Engineer: The target is a bacterial Rrf2 family transcriptional regulator, with this sequence: MSDTPSGLICRAWRFVMVMTREVDYALRCVLEIARRGRAGTGEIAEAQGVPASFLGKIVSALARAGIVTTRRGVGGGVMLARAPASITVLEVIEAIQGPFTINYCVGDPCNCDRSDDCALKPVCDRAQHAMIEAFNVSFEDLLDGSTGMGA

The starting design is a 79-residue minibinder: DDLTDDEIEEEIYNLRLNMALYRYLYRRRRKRRERLRRAGATSPKGREKERRARDAVAVLAYQYYEAREYIEILKKRLS

Predicted structure:
């Protein structure tokens, strides 16, 4: 099952495809919780249009990543584990999909046999760095930048 | 033709999410590049910061237009 050509091509196409439906729903969940301070899953589903079937898995992944906490009982719900300023879009993406890499050759550990003499490696490293920096947007930034775009 | 219409529509949905993300990040990085350019990048550190902002703008724009083009290709495959 060594799908190296597919792996390289898939890594390049992943360079295009960072967002999926599940990631979008996770971002919507964090944003709504940040806006309210605390929210039940039903409130999140209604406010953000996130199907209830996704919420349990998403909240579990976000909790495992240290982004949210949950409490049972009266006054319970889901709340941020950290201030919105310390939670980034990249963290939410990685909580759902795992560590972000734009292609096969920039992974850690490196998944390419020829990384030490590959002429493309420096270009891929720069592109990876630029994308990581671009994703370094906090939920405080998103809330402030919601001039008409609450989400 | 290996993809069903439902699979094509899901791919288009995801591509549109990526376009929205890249457009947002592009605008944010373009503003940073403009501020750095106006500040006059005369030091080595200043020039490096401007280069990184320029690289980010270029990568994000490329990603946006590639996604848009692929959406159009996929739309032609819908029955």
């Amino acid at each position: 099952m060594s799908d190296t050509p597919s792996g390289l091509i898939c890594r390049a196409w992943r360079f295009v495809m960072v967002m999926t439906r599940e990631v979008d729903y996770a971002l919507r969940c964090v944003l709504e919780i940040a806006r309210r301070g605390r929210a039940g899953t039903g409130e999140i589903a209604e406010a953000q249009g996130v199907p209830a079937s996704f919420l349990g898995k998403i909240v579990s992944a976000l909790a495992r990543a240290g982004i949210v906490t949950t409490r049972r009982g009266v006054g319970g719900g889901v709340m941020l584990a950290r201030a919105p300023a310390s939670i980034t879009v990249l963290e939410v993406i990685e909580a759902i999909q795992g560590p972000f890499t734009i292609n096969y050759c920039v992974g850690d550990p490196c998944n390419c046999d020829r990384s030490d003499d590959c002429a493309l490696k420096p270009v891929c490293d720069r592109a990876q760095h630029a994308m990581i920096e671009a994703f370094n947007v906090s939920f405080e930034d998103l809330l402030d930048g919601s001039t008409g775009m609450g989400a | 033709d290996d993809l069903t219409d439902d699979e094509i529509e899901e791919e288009i949905y995801n591509l549109r999410l990526n376009m929205a993300l890249y457009r947002y990040l592009y605008r944010r990085r373009r503003k940073r590049r403009e501020r750095l350019r106006r500040a006059g990048a005369t030091s080595p550190k200043g020039r490096e910061k401007e280069r990184r902002a320029r690289d980010a703008v270029a990568v994000l724009a490329y990603q946006y237009y590639e996604a848009r083009e692929y959406i159009e290709i996929l739309k032609k495959r819908l029955s």

How does it sit on the target?

Analyst: Every structure and outcome here is a computed view of the interface, and none is a laboratory measurement. The binder's first helix makes most of the contact. Its Glu10 forms a salt bridge with target Arg21, while its Asn14, Asn18 and Tyr22 hydrogen-bond to the target backbone between Val16 and Arg21, a stretch that is mostly loop. Further along, binder Leu25 rests against Ala134 and Phe135 in a target helix. The binder's second helix adds contacts with target Phe15, Met131, Glu133 and Ala134.

Engineer: What does tryptophan in place of Tyr22 do in the binder's first helix?

Analyst: Predicted affinity stays about the same, so the parent sequence, the best design so far, keeps tyrosine. The tyrosine hydrogen-bonds to the backbone of target Val16 and touches Met131. Tryptophan loses that bond but spreads its larger ring over target Val18, Met131 and Phe135. The added nonpolar contact may offset the loss.

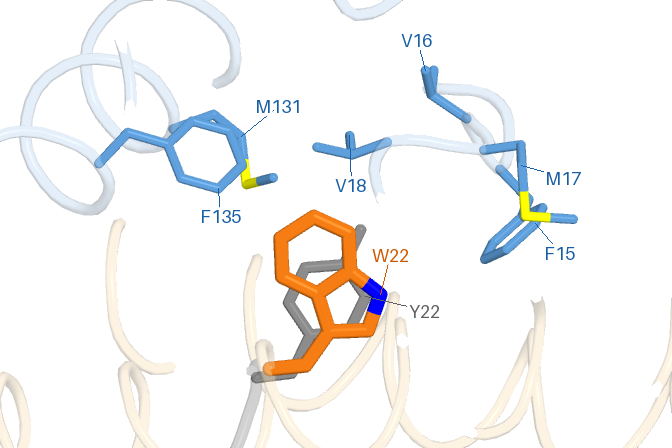
Tryptophan (orange) in place of binder Tyr22 (gray), with target Phe15, Val16, Met17, Val18, Met131 and Phe135 in blue. Here and below, any dashes link polar atoms that lie close in one sampled model; only those that persist from model to model count as bonds in the text.

Engineer: And tyrosine in place of Arg52, on the second helix?

Analyst: This variant is predicted to bind about as well, and it is not kept. Arginine's salt bridge with target Glu133 gives way to ring contacts with target Arg126 and His129, and binder Asp55 pairs with Arg126. Some first-helix contacts disappear, so gains and losses plausibly cancel.

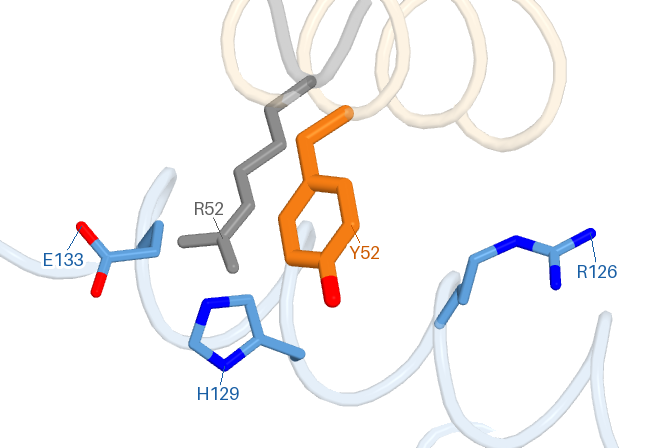
Tyrosine in place of binder Arg52, with target Arg126, His129 and Glu133.

Engineer: What about lysine in place of Asp55, on the same helix?

Analyst: Predicted affinity falls, and aspartate stays. It only grazes target Arg126 in the parent sequence, but lysine would bring a positive charge near that positive side chain. Repulsion is a reasonable inference, though the variant has no reliable modelled placement to confirm it.

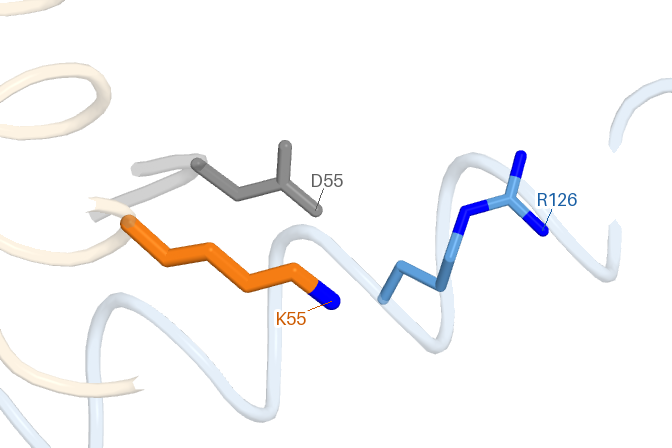
Lysine in place of binder Asp55, with target Arg126.

Engineer: How does lysine in place of Arg52 fare?

Analyst: It leaves predicted binding essentially unchanged, so arginine remains. Lysine keeps the positive charge, yet it loses the salt bridge with target Glu133 and only brushes His129. Together with the tyrosine variant, this suggests that the bridge contributes little.

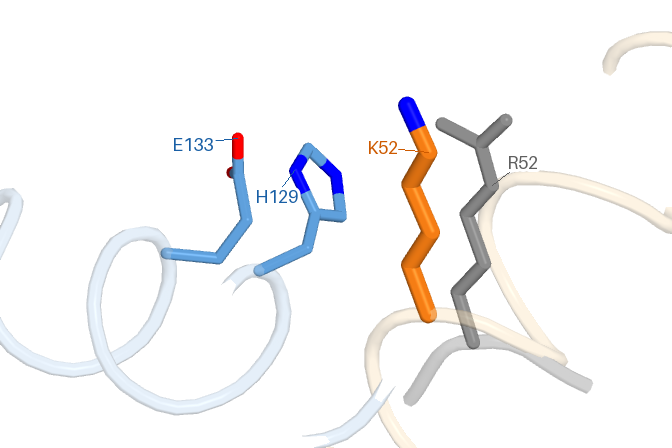
Lysine in place of binder Arg52, with target His129 and Glu133.

Engineer: Back on the first helix, what happens with histidine in place of Asn18?

Analyst: The variant is predicted to bind worse and is dropped. Asparagine lies against target Met17 and Met19 and hydrogen-bonds to the backbone of Val18 and Met19. With histidine, the binder's position is uncertain. Backbone hydrogen bonds demand particular distances and angles, which the bulkier ring probably cannot meet here.

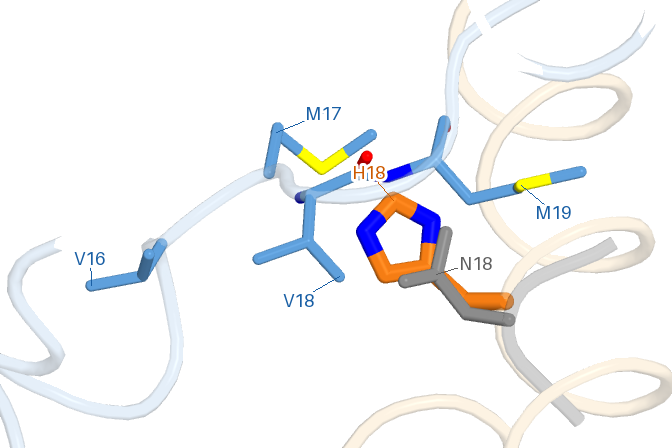
Histidine in place of binder Asn18, with target Val16, Met17, Val18 and Met19.

Engineer: And aspartate in place of Asn18?

Analyst: Predicted affinity holds level, and the parent sequence keeps asparagine. Aspartate has nearly the same shape and preserves the hydrogen bonds to the backbone of target Val18 and Met19, though it loses contact with Met17. Set beside histidine, it suggests that this position needs a short hydrogen-bond acceptor and can tolerate a negative charge.

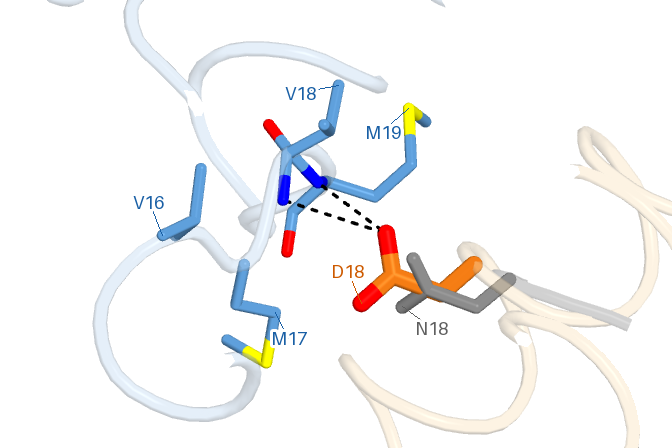
Aspartate in place of binder Asn18, with target Val16, Met17, Val18 and Met19.

Engineer: What comes of threonine in place of Leu17, next door?

Analyst: There is no real change in predicted binding, so leucine stays. Leucine touches target Met19 and Asp24, whereas the smaller threonine reaches only Asp24. Binder Tyr13 gains a hydrogen bond to that aspartate, which may make up for the lost nonpolar contact.

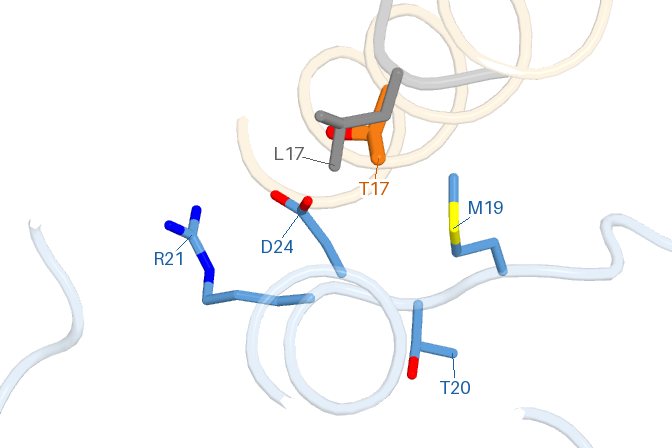
Threonine in place of binder Leu17, with target Met19, Thr20, Arg21 and Asp24.

Engineer: How about arginine in place of Leu25, further along that helix?

Analyst: That substitution is predicted to diminish binding, and it is set aside. Leucine sits against target Ala134 and Phe135, a nonpolar patch suited to its hydrocarbon side chain. No dependable arrangement emerges for the arginine variant. The likely difficulty is burying a long, charged side chain on that surface.

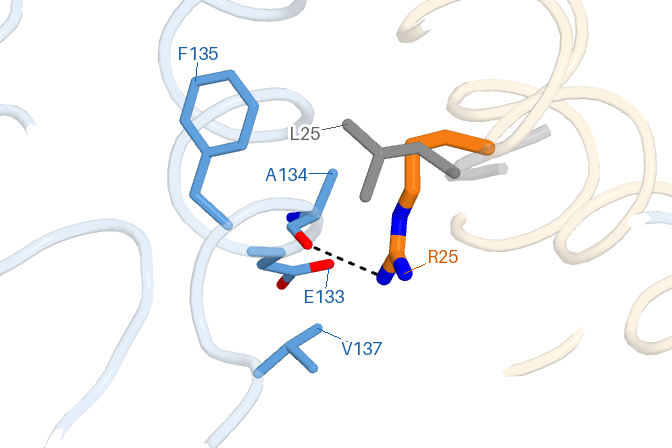
Arginine in place of binder Leu25, with target Glu133, Ala134, Phe135 and Val137.

Engineer: What does tyrosine in place of Arg33 do?

Analyst: The variant is predicted to bind much like the parent sequence and is not adopted. Neither side chain makes lasting contact with the target from this first-helix position. Some contacts shift elsewhere, with binder Leu21 reaching target Met149, for example, but to no evident net effect.

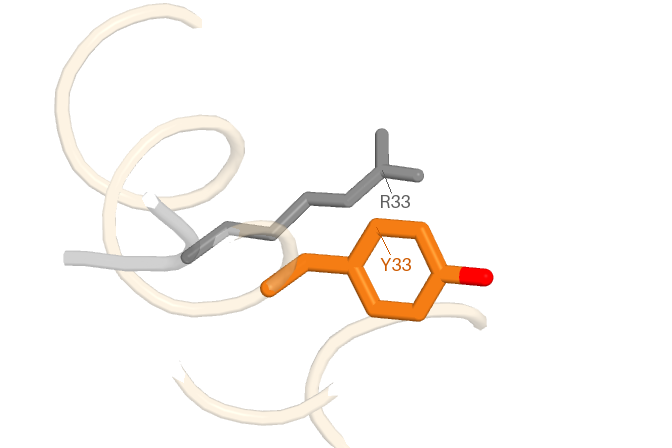
Tyrosine in place of binder Arg33, with no target residue near enough to be drawn.

Engineer: And phenylalanine in place of Tyr13, also on the first helix?

Analyst: Predicted affinity is about the same, so tyrosine remains. Either ring lies against target Arg21. Phenylalanine lacks only the hydroxyl, which suggests that the aromatic ring is enough for this contact.

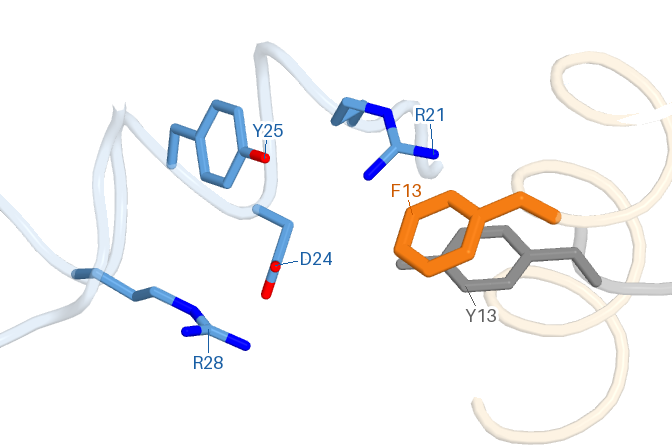
Phenylalanine in place of binder Tyr13, with the target's Arg21, Asp24, Tyr25 and Arg28.

Engineer: What happens with histidine in place of Arg28 on the binder's first helix?

Analyst: Predicted affinity rises, and this variant becomes the parent sequence. Arginine touches target Val137 and forms a salt bridge with Asp141, while histidine has no persistent target contact. The binder shifts: its Leu25 moves from target Ala134 to Met131, and its Arg52 meets target Arg126 and hydrogen-bonds to His129. Binder Tyr22 and Tyr24 leave target Met131 and Leu142, respectively. The benefit seems to come from this new seating, so a salt bridge is not always worth preserving.

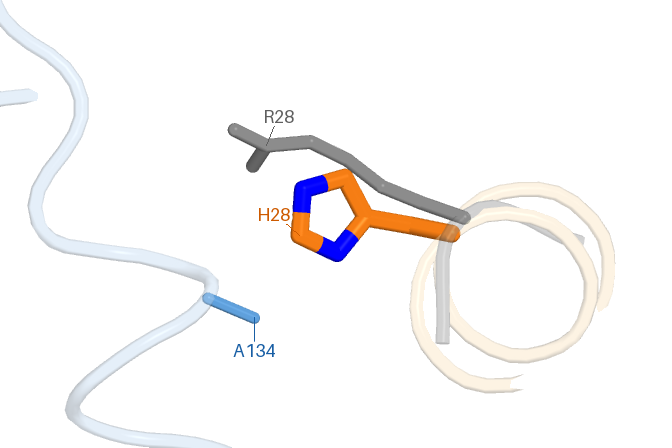
Histidine in place of binder Arg28, with the old binder overlaid on the new pose and target Ala134 drawn.

Engineer: With His28 carried forward, how does alanine in place of Glu10 fare?

Analyst: It is predicted to bind far worse, so glutamate stays. Early in the first helix, Glu10 forms a salt bridge with target Arg21, and alanine has neither the charge nor the reach to replace it. The variant cannot be placed with confidence, but the large drop suggests that this pairing anchors that end of the helix.

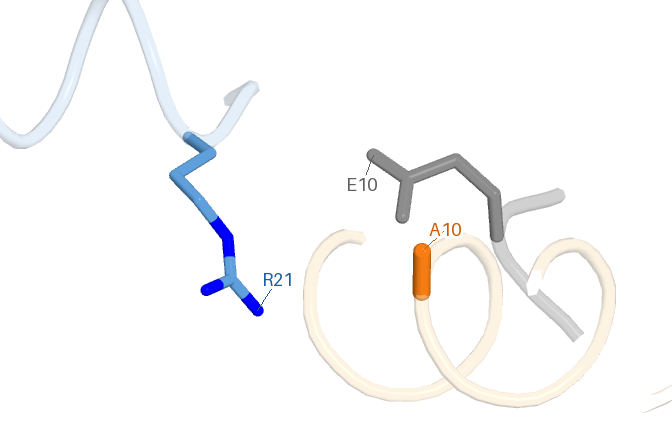
Alanine in place of binder Glu10, with target Arg21.

Engineer: What about valine in place of Tyr22?

Analyst: Predicted affinity falls, and the substitution is discarded. In the current parent sequence, tyrosine only skims target Phe15 and Val16, and the valine variant has no clear docking position, so contacts explain little. Tryptophan is tolerated in the starting design, so a large ring may matter here. Valine's branching near the backbone also suits helices poorly.

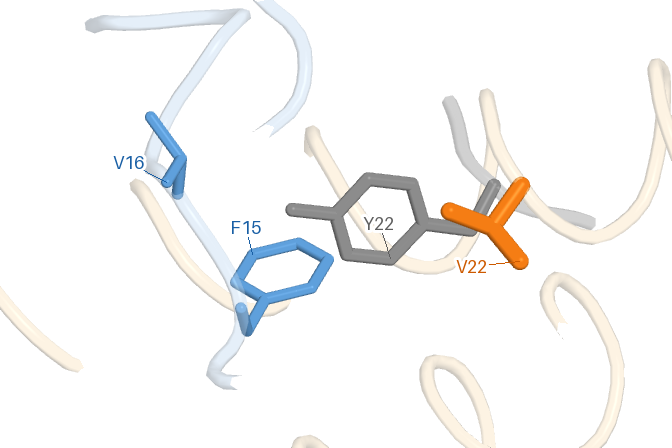
Valine in place of binder Tyr22, with target Phe15 and Val16.

Engineer: And isoleucine in place of Glu11, early in the first helix?

Analyst: This is predicted to diminish binding, leaving the parent sequence as it is. Glutamate makes only glancing contact with target Met17, and how the variant sits is unresolved. The contacts do not account for the result, though glutamate may help by favoring the helix or balancing charge.

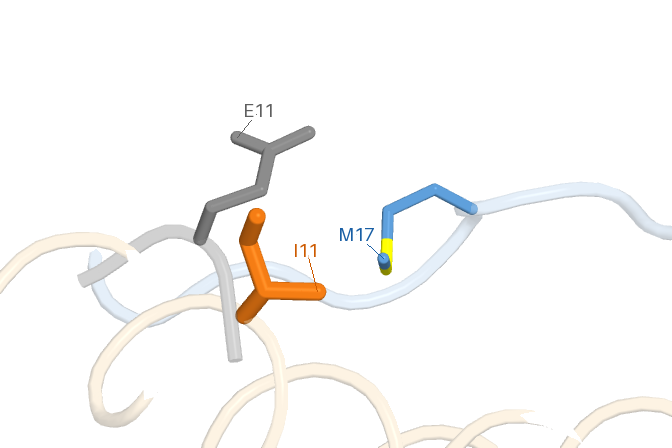
Isoleucine in place of binder Glu11, with target Met17.

Engineer: On the second helix, what does valine in place of Ala67 do?

Analyst: The variant is predicted to bind worse, so alanine is retained. Both residues touch target Phe15, but with valine, binder Glu66 loses its contact with that ring and binder Arg52 leaves target Arg126. The added bulk may nudge the second helix out of its close fit.

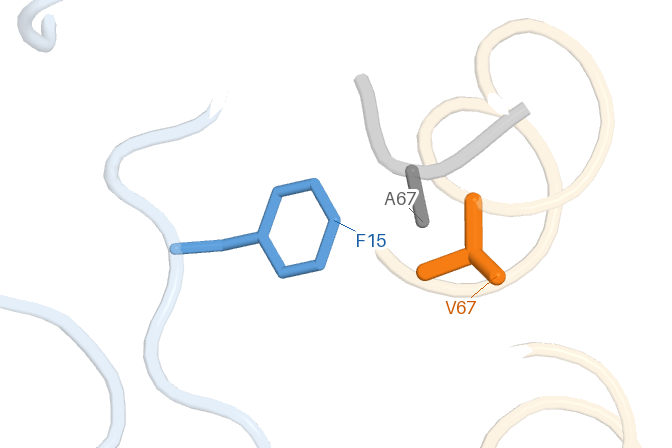
Valine in place of binder Ala67, with target Phe15.

Engineer: How about tryptophan in place of Arg29, on the first helix?

Analyst: It is predicted to boost binding greatly, and the variant becomes the parent sequence. Arginine forms a salt bridge with target Glu133 and touches Ala134. Tryptophan lies across target Ala130 and Ala134, whose small side chains plausibly leave a nonpolar shelf for its broad ring. Binder Arg32 takes over the pairing with Glu133. On the second helix, Tyr62 gains contact with target Ile9 and Glu66 with target Leu8, although Gln63 loses a hydrogen bond to the backbone of target Ile102.

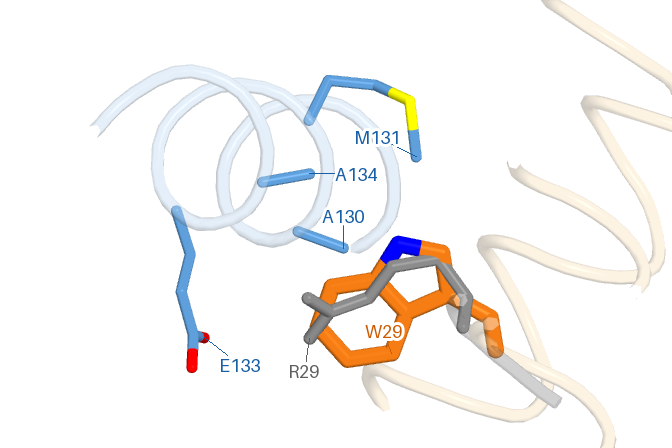
Tryptophan in place of binder Arg29, with target Ala130, Met131, Glu133 and Ala134.

Engineer: Which design comes out best overall?

Analyst: The one with histidine in place of Arg28 and tryptophan in place of Arg29. It is predicted to bind far better than the starting design, and its interface is modelled with confidence. Its sequence is: DDLTDDEIEEEIYNLRLNMALYRYLYRHWRKRRERLRRAGATSPKGREKERRARDAVAVLAYQYYEAREYIEILKKRLS

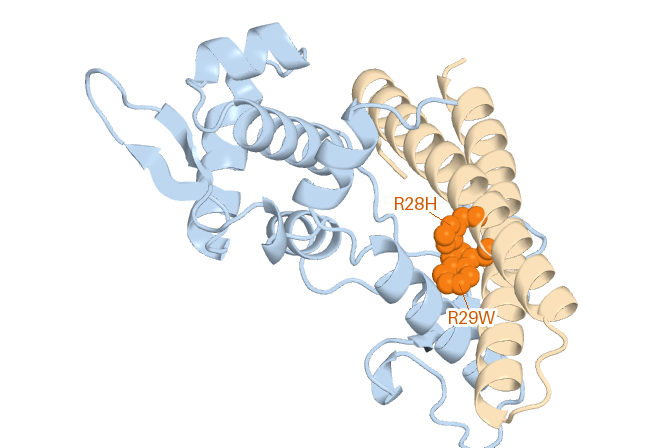
The whole final complex, with the target in pale blue, the binder in pale orange, and binder His28 and Trp29 as orange spheres.

Engineer: So what does this target want from a binder?

Analyst: The predictions favor polar anchors early in the first helix and nonpolar contact further along it. Binder position 10 calls for an acidic side chain facing target Arg21, and position 18 for a short acceptor, asparagine or aspartate, against the backbone of target Val18 and Met19. An aromatic ring suits position 22, leucine at 25 fits target Met131 and Phe135, and tryptophan at 29 covers target Ala130 and Ala134. Histidine is favored over arginine at 28, apparently through how the binder sits.

On the second helix, the predictions favor keeping Asp55 near target Arg126 and the small Ala67 against target Phe15. Binder Val59 and Tyr62 also meet the nonpolar surface around target Trp13, though no variant tests them. Binder positions 13, 17, 33 and 52 tolerate the substitutions tried, at least in the starting design.

The changes to avoid, by these predictions, are stripping the acid from binder position 10, putting a positive charge at 25 or 55, crowding 18 or 67, and placing isoleucine at 11 or valine at 22.